User: The target is a bacterial amidohydrolase-related domain-containing protein: MNCIKIDAHVHLWAKQQGIAGGRPVYSVGNGKSDFGGEIRQMMPPYMDDNRNSAERLIANMDYARVNGAVITQEYIDGNQDIYLLLSKEKYRGRLKICSLYAERDDFRVEGFDGIKICAGRLKNSDLREHMDVFKTADRLGKFVSIDMADGDAQVESMQAVIDECPDLRVAIGHFGMVTTEGWERQIALAKNKNVYIESGGLTWLFHKEFYPYPSAVDAILTARDICGMDKLMWGSDYPRTMTDITYIMAVRFIEETDKLTEAEKQAFLGGNAMRFYGFDFKEPMPFIDNML

The starting minibinder is: DILEKLVEISEKIWIKYEENKKGSPAYYEWFKILKNSDFSIKFKILVVKTAIYNIKDYLKDFPDDEDYKELLELAKEYLEELKEELKK

Backbone model:
Amino acid sequence: MNCIKIDAHVHLWAKQQGIAGGRPVYSVGNGKSDFGGEIRQMMPPYMDDNRNSAERLIANMDYARVNGAVITQEYIDGNQDIYLLLSKEKYRGRLKICSLYAERDDFRVEGFDGIKICAGRLKNSDLREHMDVFKTADRLGKFVSIDMADGDAQVESMQAVIDECPDLRVAIGHFGMVTTEGWERQIALAKNKNVYIESGGLTWLFHKEFYPYPSAVDAILTARDICGMDKLMWGSDYPRTMTDITYIMAVRFIEETDKLTEAEKQAFLGGNAMRFYGFDFKEPMPFIDNML
Amino acid sequence: DILEKLVEISEKIWIKYEENKKGSPAYYEWFKILKNSDFSIKFKILVVKTAIYNIKDYLKDFPDDEDYKELLELAKEYLEELKEELKK
Repeated sequence: MNCIKIDAHVHLWAKQQGIAGGRPVYSVGNGKSDFGGEIRQMMPPYMDDNRNSAERLIANMDYARVNGAVITQEYIDGNQDIYLLLSKEKYRGRLKICSLYAERDDFRVEGFDGIKICAGRLKNSDLREHMDVFKTADRLGKFVSIDMADGDAQVESMQAVIDECPDLRVAIGHFGMVTTEGWERQIALAKNKNVYIESGGLTWLFHKEFYPYPSAVDAILTARDICGMDKLMWGSDYPRTMTDITYIMAVRFIEETDKLTEAEKQAFLGGNAMRFYGFDFKEPMPFIDNML
Repeated sequence: DILEKLVEISEKIWIKYEENKKGSPAYYEWFKILKNSDFSIKFKILVVKTAIYNIKDYLKDFPDDEDYKELLELAKEYLEELKEELKK
């Protein structure tokens, strides 16, 4: 489609070296990582230097005609703060970056467009006990990207945060973990004025289906009926999604469905994210004429 | 590319480096590359502040790490140098 597109959910790392469940996570080659003795495919095998680089992301985005991306962090990534600052500086205008909220005495906000909260991994799962980070983001005009615990366990405390910070921009990740019971309760939070939903990982969440992922499309229709199409933003969850499909396929299954109108596709692929994140792109990305 | 060099060396410094406890030459090389880069003074200050935050966070968990104590002092010295350059 000839429209501005924004990828609302991307990870980058110079090297994956993080933590999951108190155990180390690190790259072991051919796009694989060791999760405390369990080997998982985290990147395509051709990323054999163990780098999930901004250069590769931008090349994939240009080919798929994606203008901008929002770069998040997760405990499994390891601290990428400096890598994200450098990546944003190199590709100025293309990237917005998040620091990761840790439950320490202070948290890093300077130089970052948003704060990522892995709410399902917090030692204290009651989001009301973390009001300081939400108020700081609100005061500084930064957005929050939040991956909530599975189901509805944190919906009540998230609503309490929203009530305290009604002007805070909040993006709920992974379509509320759409493959778990209670995900629709997370979607319903986007009925609040400044709460949006991003779809990072839909294709790998439904990886048992064949392209074009009819259950992923049905989930978009369900979410639209709950909170409205104007609250839904597309995201890839790059690089993990690339273990199943190419980057352009993660865009194309939305572009090609007959279950959404052209206006709904344009809103989902970029229009809503342009408004939420404050990107200022003027034109769609140019078509790369490699398959006339 | 200067960005790629900084990223490669940052991996050795800012992420866990327990296998590479003798990282002092990498610390000096990293600051040398950043110092000689064409980045704006304001951006260099932002990067060095972020490095100091990360080093302090590491030292909360590993307070006896002599290499990271040296790295912290080097980063603080460079930050003061950059602040003076910003003032002219």

How does it sit?

Model: Binder helices 1 and 3 cover a hydrophobic patch formed by target Ile82, Tyr83, Leu85 and Leu86, with salt bridges around it. All structures and binding effects here are predictions from modeling, not measurements. Residues belong to the binder unless marked as the target's.

User: The first step is p.Leu46Met with p.Asp57Glu. Leu46 touches target Leu85, Glu110 and Gly111; Asp57 pairs with target Arg104. What happens?

Model: This is computed to be unfavorable, so the start remains the current lead. Glu57 keeps the salt bridge and Met46 loses target Glu110, which hardly explains the result.

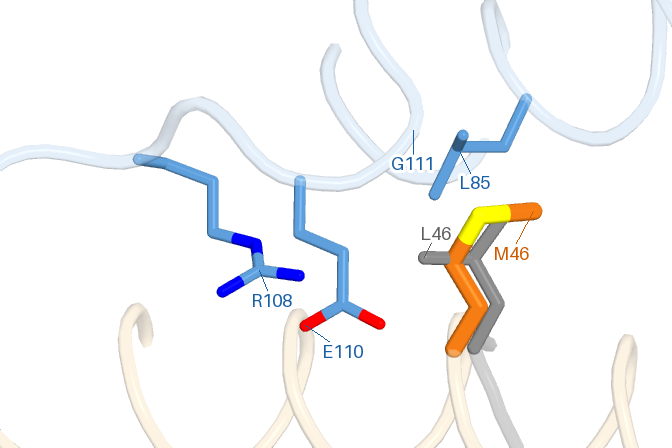
p.Leu46Met (old side chain gray, new orange) beside target Leu85, Glu110 and Gly111 (blue). Throughout, dashed lines are the polar contacts of just the one model drawn; some don't hold up in repeat predictions, and the text doesn't count them.

User: And p.Glu4Asp, p.Glu11Met and p.Phe43Tyr? Glu4 pairs with target Arg51, Glu11 touches target Lys15, and Phe43 covers target Leu85, Leu86 and Glu89.

Model: Together they are computed to be strongly unfavorable. Met11 adds target Ala14, but the shorter Asp4 loses its bridge and Tyr43 trades leucine packing for backbone hydrogen bonds. Either loss could matter.

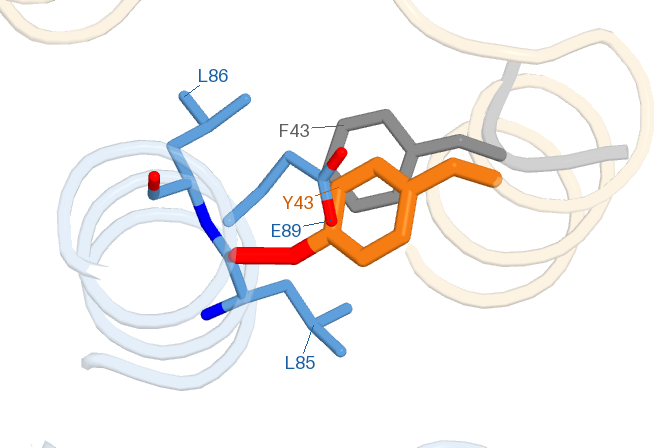
p.Phe43Tyr beside target Leu85, Leu86 and Glu89.

User: What about p.Glu8Ile, p.Glu11Leu and p.Asn54Arg? Glu8 grazes target Arg51, Glu11 meets target Lys15, and Asn54 hydrogen-bonds to target Asn79.

Model: That is computed to be unfavorable. Arg54 keeps the bond and Leu11 adds target Ala14, but Ile8 lacks a partner. Asp1's bridge to target Lys90 and Thr50's packing against target Arg108 disappear, possibly contributing.

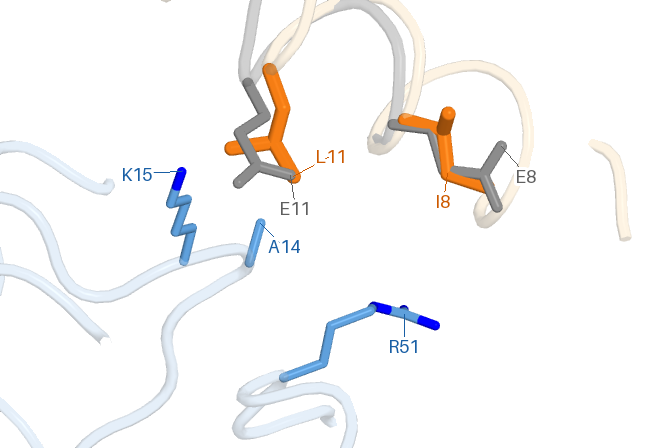
p.Glu11Leu and p.Glu8Ile near target Ala14, Lys15 and Arg51.

User: And p.Leu3Phe with p.Trp14Tyr? Leu3 rests on target Leu86 and Lys90; Trp14 has no lasting contact.

Model: Computed to be favorable, this becomes the current lead. The larger Phe3 also reaches target Glu89, and Tyr14 meets target Asn79. Either addition may improve the fit.

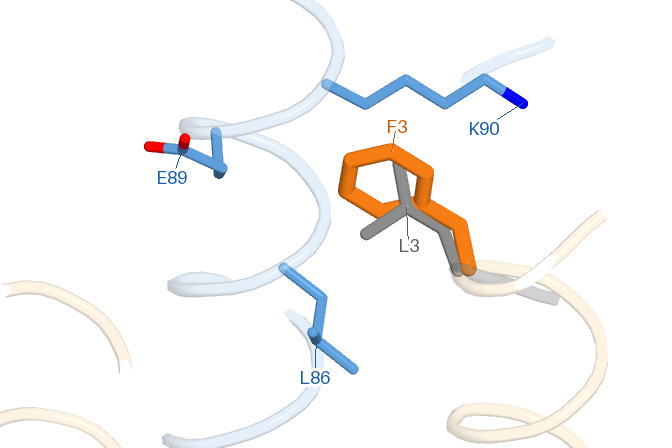
p.Leu3Phe beside target Leu86, Glu89 and Lys90.

User: How about p.Lys49Ile with p.Thr50Ala? Lys49 pairs with target Glu110. Thr50 nestles against target Asp81, Ile82 and Leu85 and hydrogen-bonds to target Arg108.

Model: The pair is computed to be strongly unfavorable. Ile49 touches target Arg108 but cannot form a salt bridge, and little Ala50 scarcely reaches the patch. The binder shifts, perhaps from losing these anchors.

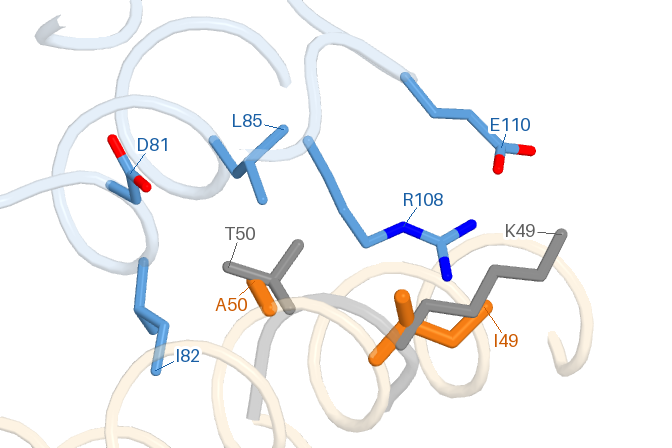
p.Thr50Ala and p.Lys49Ile near target Ile82, Leu85, Arg108 and Glu110.

User: And p.Ile15Asp with p.Leu46Ala? Ile15 grazes target Gln17; Leu46 touches target Leu85, Glu110 and Gly111.

Model: This step is computed to be favorable, and both edits carry forward. Asp15 brushes target Lys15, while Ala46 retains only target Glu110. An acid near that lysine may help, though the contacts leave the cause unclear.

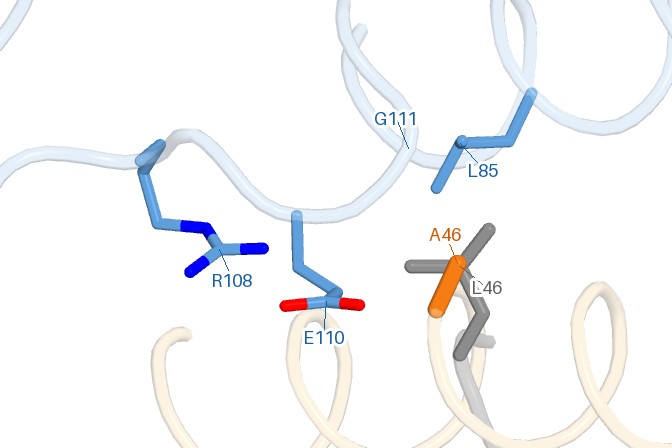
p.Leu46Ala beside target Leu85, Glu110 and Gly111.

User: What of p.Asp1Gln with p.Glu4Arg? Asp1 now grazes target Lys90, and Glu4 pairs with target Arg51.

Model: They are computed to be strongly unfavorable. Neither new residue holds a contact, the binder moves, and Phe3 and Leu6 leave target Leu86. Arg4 may be repelled by target Arg51.

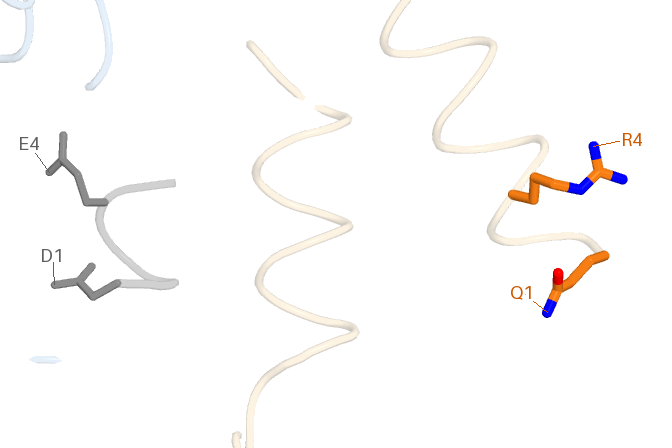
p.Glu4Arg and p.Asp1Gln, with the old binder overlaid on the new pose.

User: And p.Asp1Glu, p.Tyr53Met and p.Asn54Ser? Asp1 grazes target Lys90, Tyr53 lies against target Asp106 and Arg108, and Asn54 bonds to target Asn79.

Model: The combination is computed to be unfavorable. Glu1 has no partner, while Met53 keeps both. Likelier causes are the shorter Ser54 losing the hydrogen bond and Asp57 switching its bridge from target Arg104 to target Arg108.

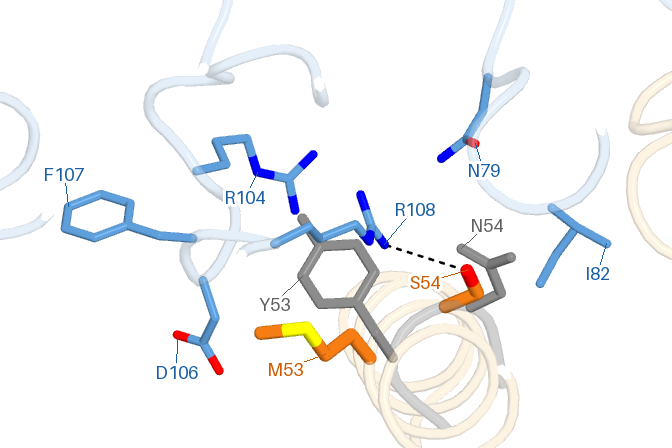
p.Tyr53Met and p.Asn54Ser near target Asn79, Asp106 and Arg108.

User: What about p.Phe43Glu with p.Ala51Pro? Phe43 covers target Leu85, Leu86 and Glu89; Ala51 skims target Ile82.

Model: This is computed to be strongly unfavorable, and the binder cannot be placed reliably. A charge probably suits the leucines poorly, and proline may disrupt helix 3.

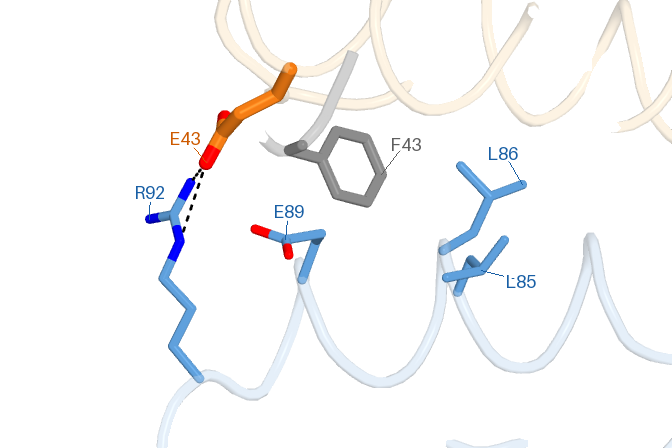
p.Phe43Glu near target Leu85, Leu86 and Glu89.

User: And p.Glu4Gln, p.Asp15Glu and p.Tyr53Phe? Glu4 pairs with target Arg51, Asp15 brushes target Lys15, and Tyr53 touches target Asp106 and Arg108.

Model: These are computed to be unfavorable. Glu15 bridges to target Lys15 and Phe53 adds target Arg104, but neutral Gln4 forfeits its salt bridge, which may outweigh both gains.

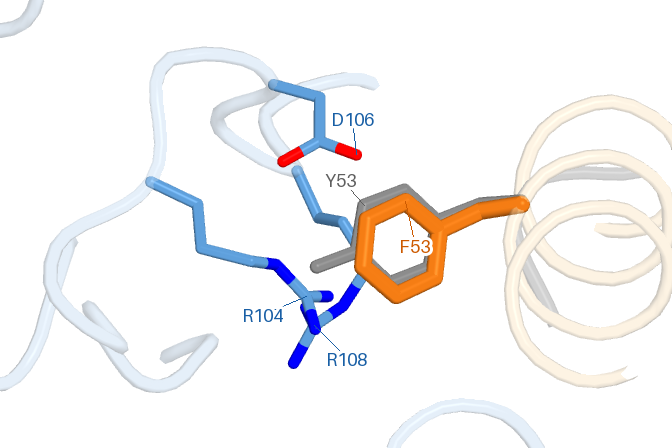
p.Tyr53Phe beside target Arg104, Asp106 and Arg108.

User: How about p.Glu4Ile with p.Lys60Phe? Glu4 pairs with target Arg51; Lys60 sits near the similarly charged target Arg104.

Model: The effect is computed to be strongly unfavorable. Neither hydrophobic replacement finds a steady partner, again suggesting that Glu4's bridge matters.

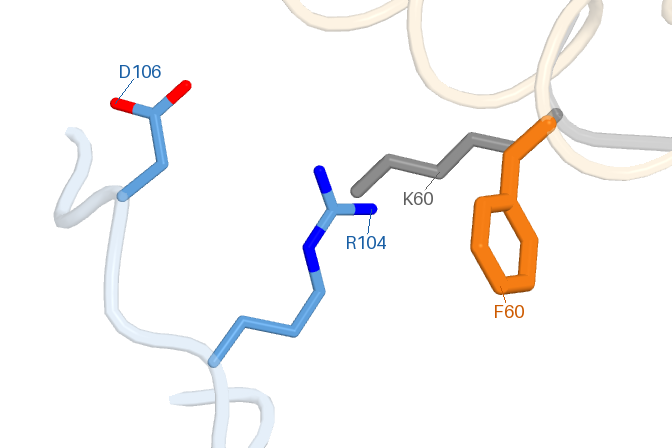
p.Lys60Phe near target Arg104 and Asp106.

User: And p.Ser10Gly, p.Phe39Leu and p.Tyr53Leu? Ser10 skims target Ile82, Phe39 rests on target Glu89, and Tyr53 touches target Asp106 and Arg108.

Model: The trio is computed to be favorable, giving a new current lead. Gly10 and Leu39 make less contact, while Leu53 keeps both partners. The benefit may be indirect: Tyr14 now hydrogen-bonds to target Asn79's backbone, and Asn54 to target Arg108.

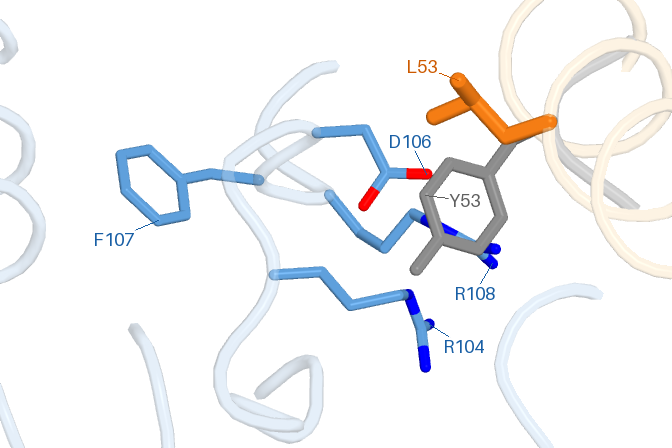
p.Tyr53Leu beside target Asp106, Phe107 and Arg108.

User: What of p.Ser40Val with p.Ala51Glu? Ser40 lightly touches target Glu89, and Ala51 target Ile82.

Model: Computed to be strongly unfavorable, this leaves no dependable binding arrangement. Glu51 may force bulk and charge against the hydrophobic patch, though Val40 could also disturb its loop.

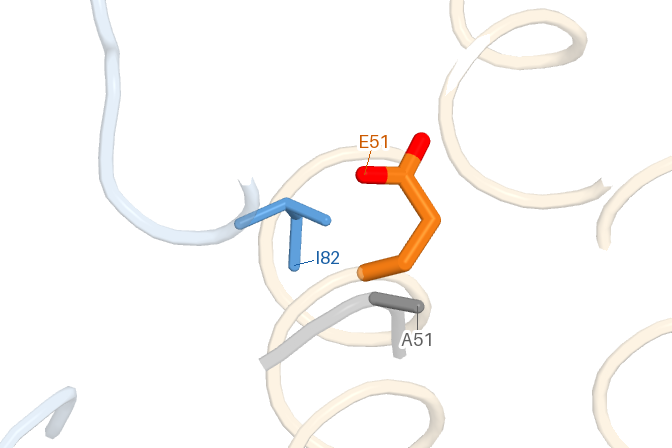
p.Ala51Glu beside target Ile82.

User: And p.Val7Leu with p.Glu18Asp? Val7 contacts target Arg51 and Tyr83; Glu18 hydrogen-bonds to target Gln17.

Model: That step is computed to be unfavorable. Leu7 keeps both partners, but the shorter Asp18 loses its hydrogen bond, as does Tyr14, plausibly explaining the decline.

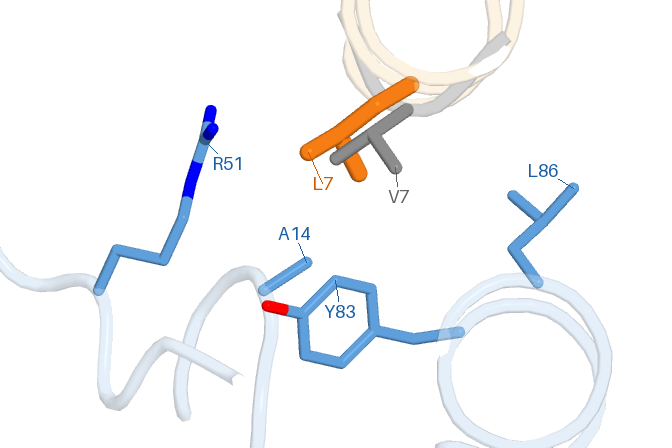
p.Val7Leu beside target Arg51 and Tyr83.

User: How about p.Ala46Ile with p.Leu53Tyr? Ala46 touches target Glu110, and Leu53 target Asp106 and Arg108.

Model: The result is computed to be roughly neutral, so the current lead stays. Ile46 adds target Leu85 and Gly111, and Tyr53 keeps both partners. Losing the recently gained Tyr14 and Asn54 hydrogen bonds may offset the extra packing.

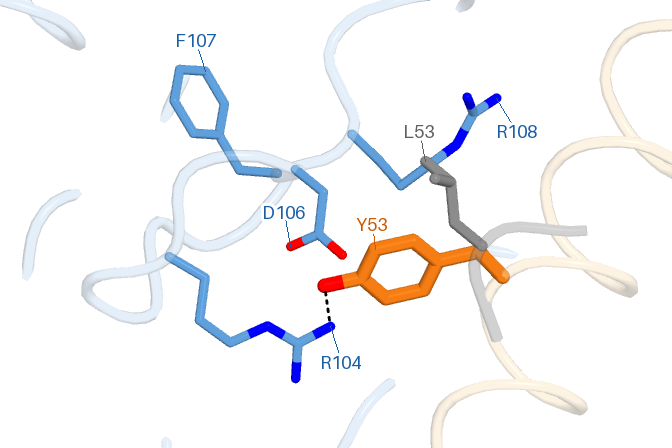
p.Leu53Tyr beside target Asp106, Phe107 and Arg108.

User: And p.Glu8Val with p.Lys49Gln? Glu8 grazes target Arg51; Lys49 pairs with target Glu110.

Model: These are computed to be about neutral and are not kept. Val8 still grazes its neighbor, and Gln49 touches target Glu110 without a salt bridge, suggesting that bridge is dispensable.

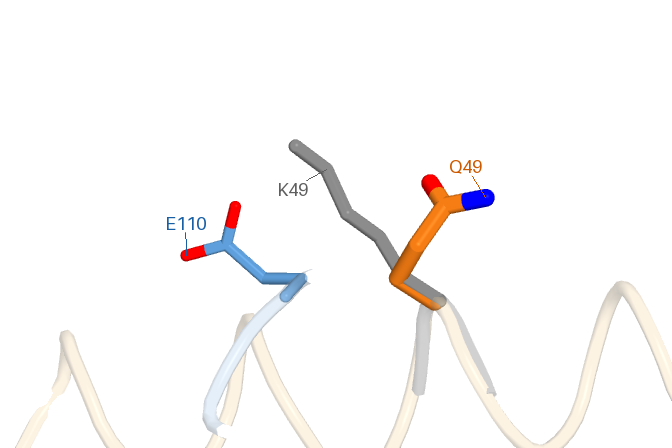
p.Lys49Gln beside target Glu110.

User: Which design is best overall?

Model: The current lead, computed to be far more favorable than the start, with a confidently modeled interface. It carries p.Leu3Phe, p.Ser10Gly, p.Trp14Tyr, p.Ile15Asp, p.Phe39Leu, p.Leu46Ala and p.Tyr53Leu: DIFEKLVEIGEKIYDKYEENKKGSPAYYEWFKILKNSDLSIKFKIAVVKTAILNIKDYLKDFPDDEDYKELLELAKEYLEELKEELKK

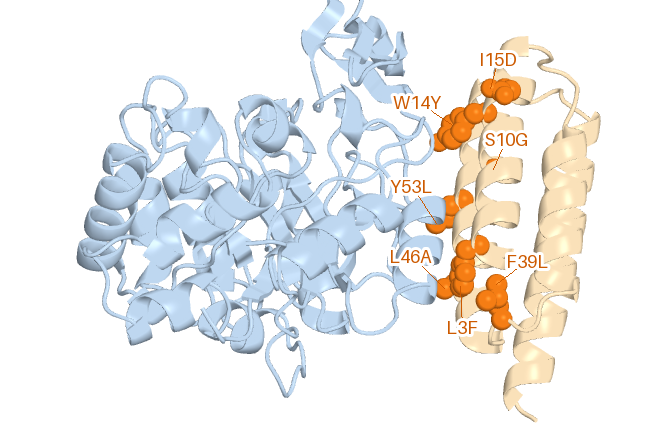
The final complex, with the target pale blue, the binder pale orange and changed side chains as orange spheres.

User: What does this target want from a binder?

Model: No edit appears alone, so individual roles are inferred. The predictions favor hydrophobic cover over target Ile82, Tyr83, Leu85 and Leu86, supplied by Phe3, Leu6, Val7, Trp30, Phe43 and Val47, together with Thr50.

Around that patch, they favor glutamate at position 4 for target Arg51, acids at 15 and 57 facing target Lys15 and Arg104, and hydrogen bonds from Tyr14 and Asn54 to target Asn79 and from Glu18 to target Gln17. Alanine suffices at 46 and leucine at 53.

They argue against replacing Glu4, adding polarity at 43, shrinking Thr50, shortening residues 18 or 54, or putting proline or glutamate at 51.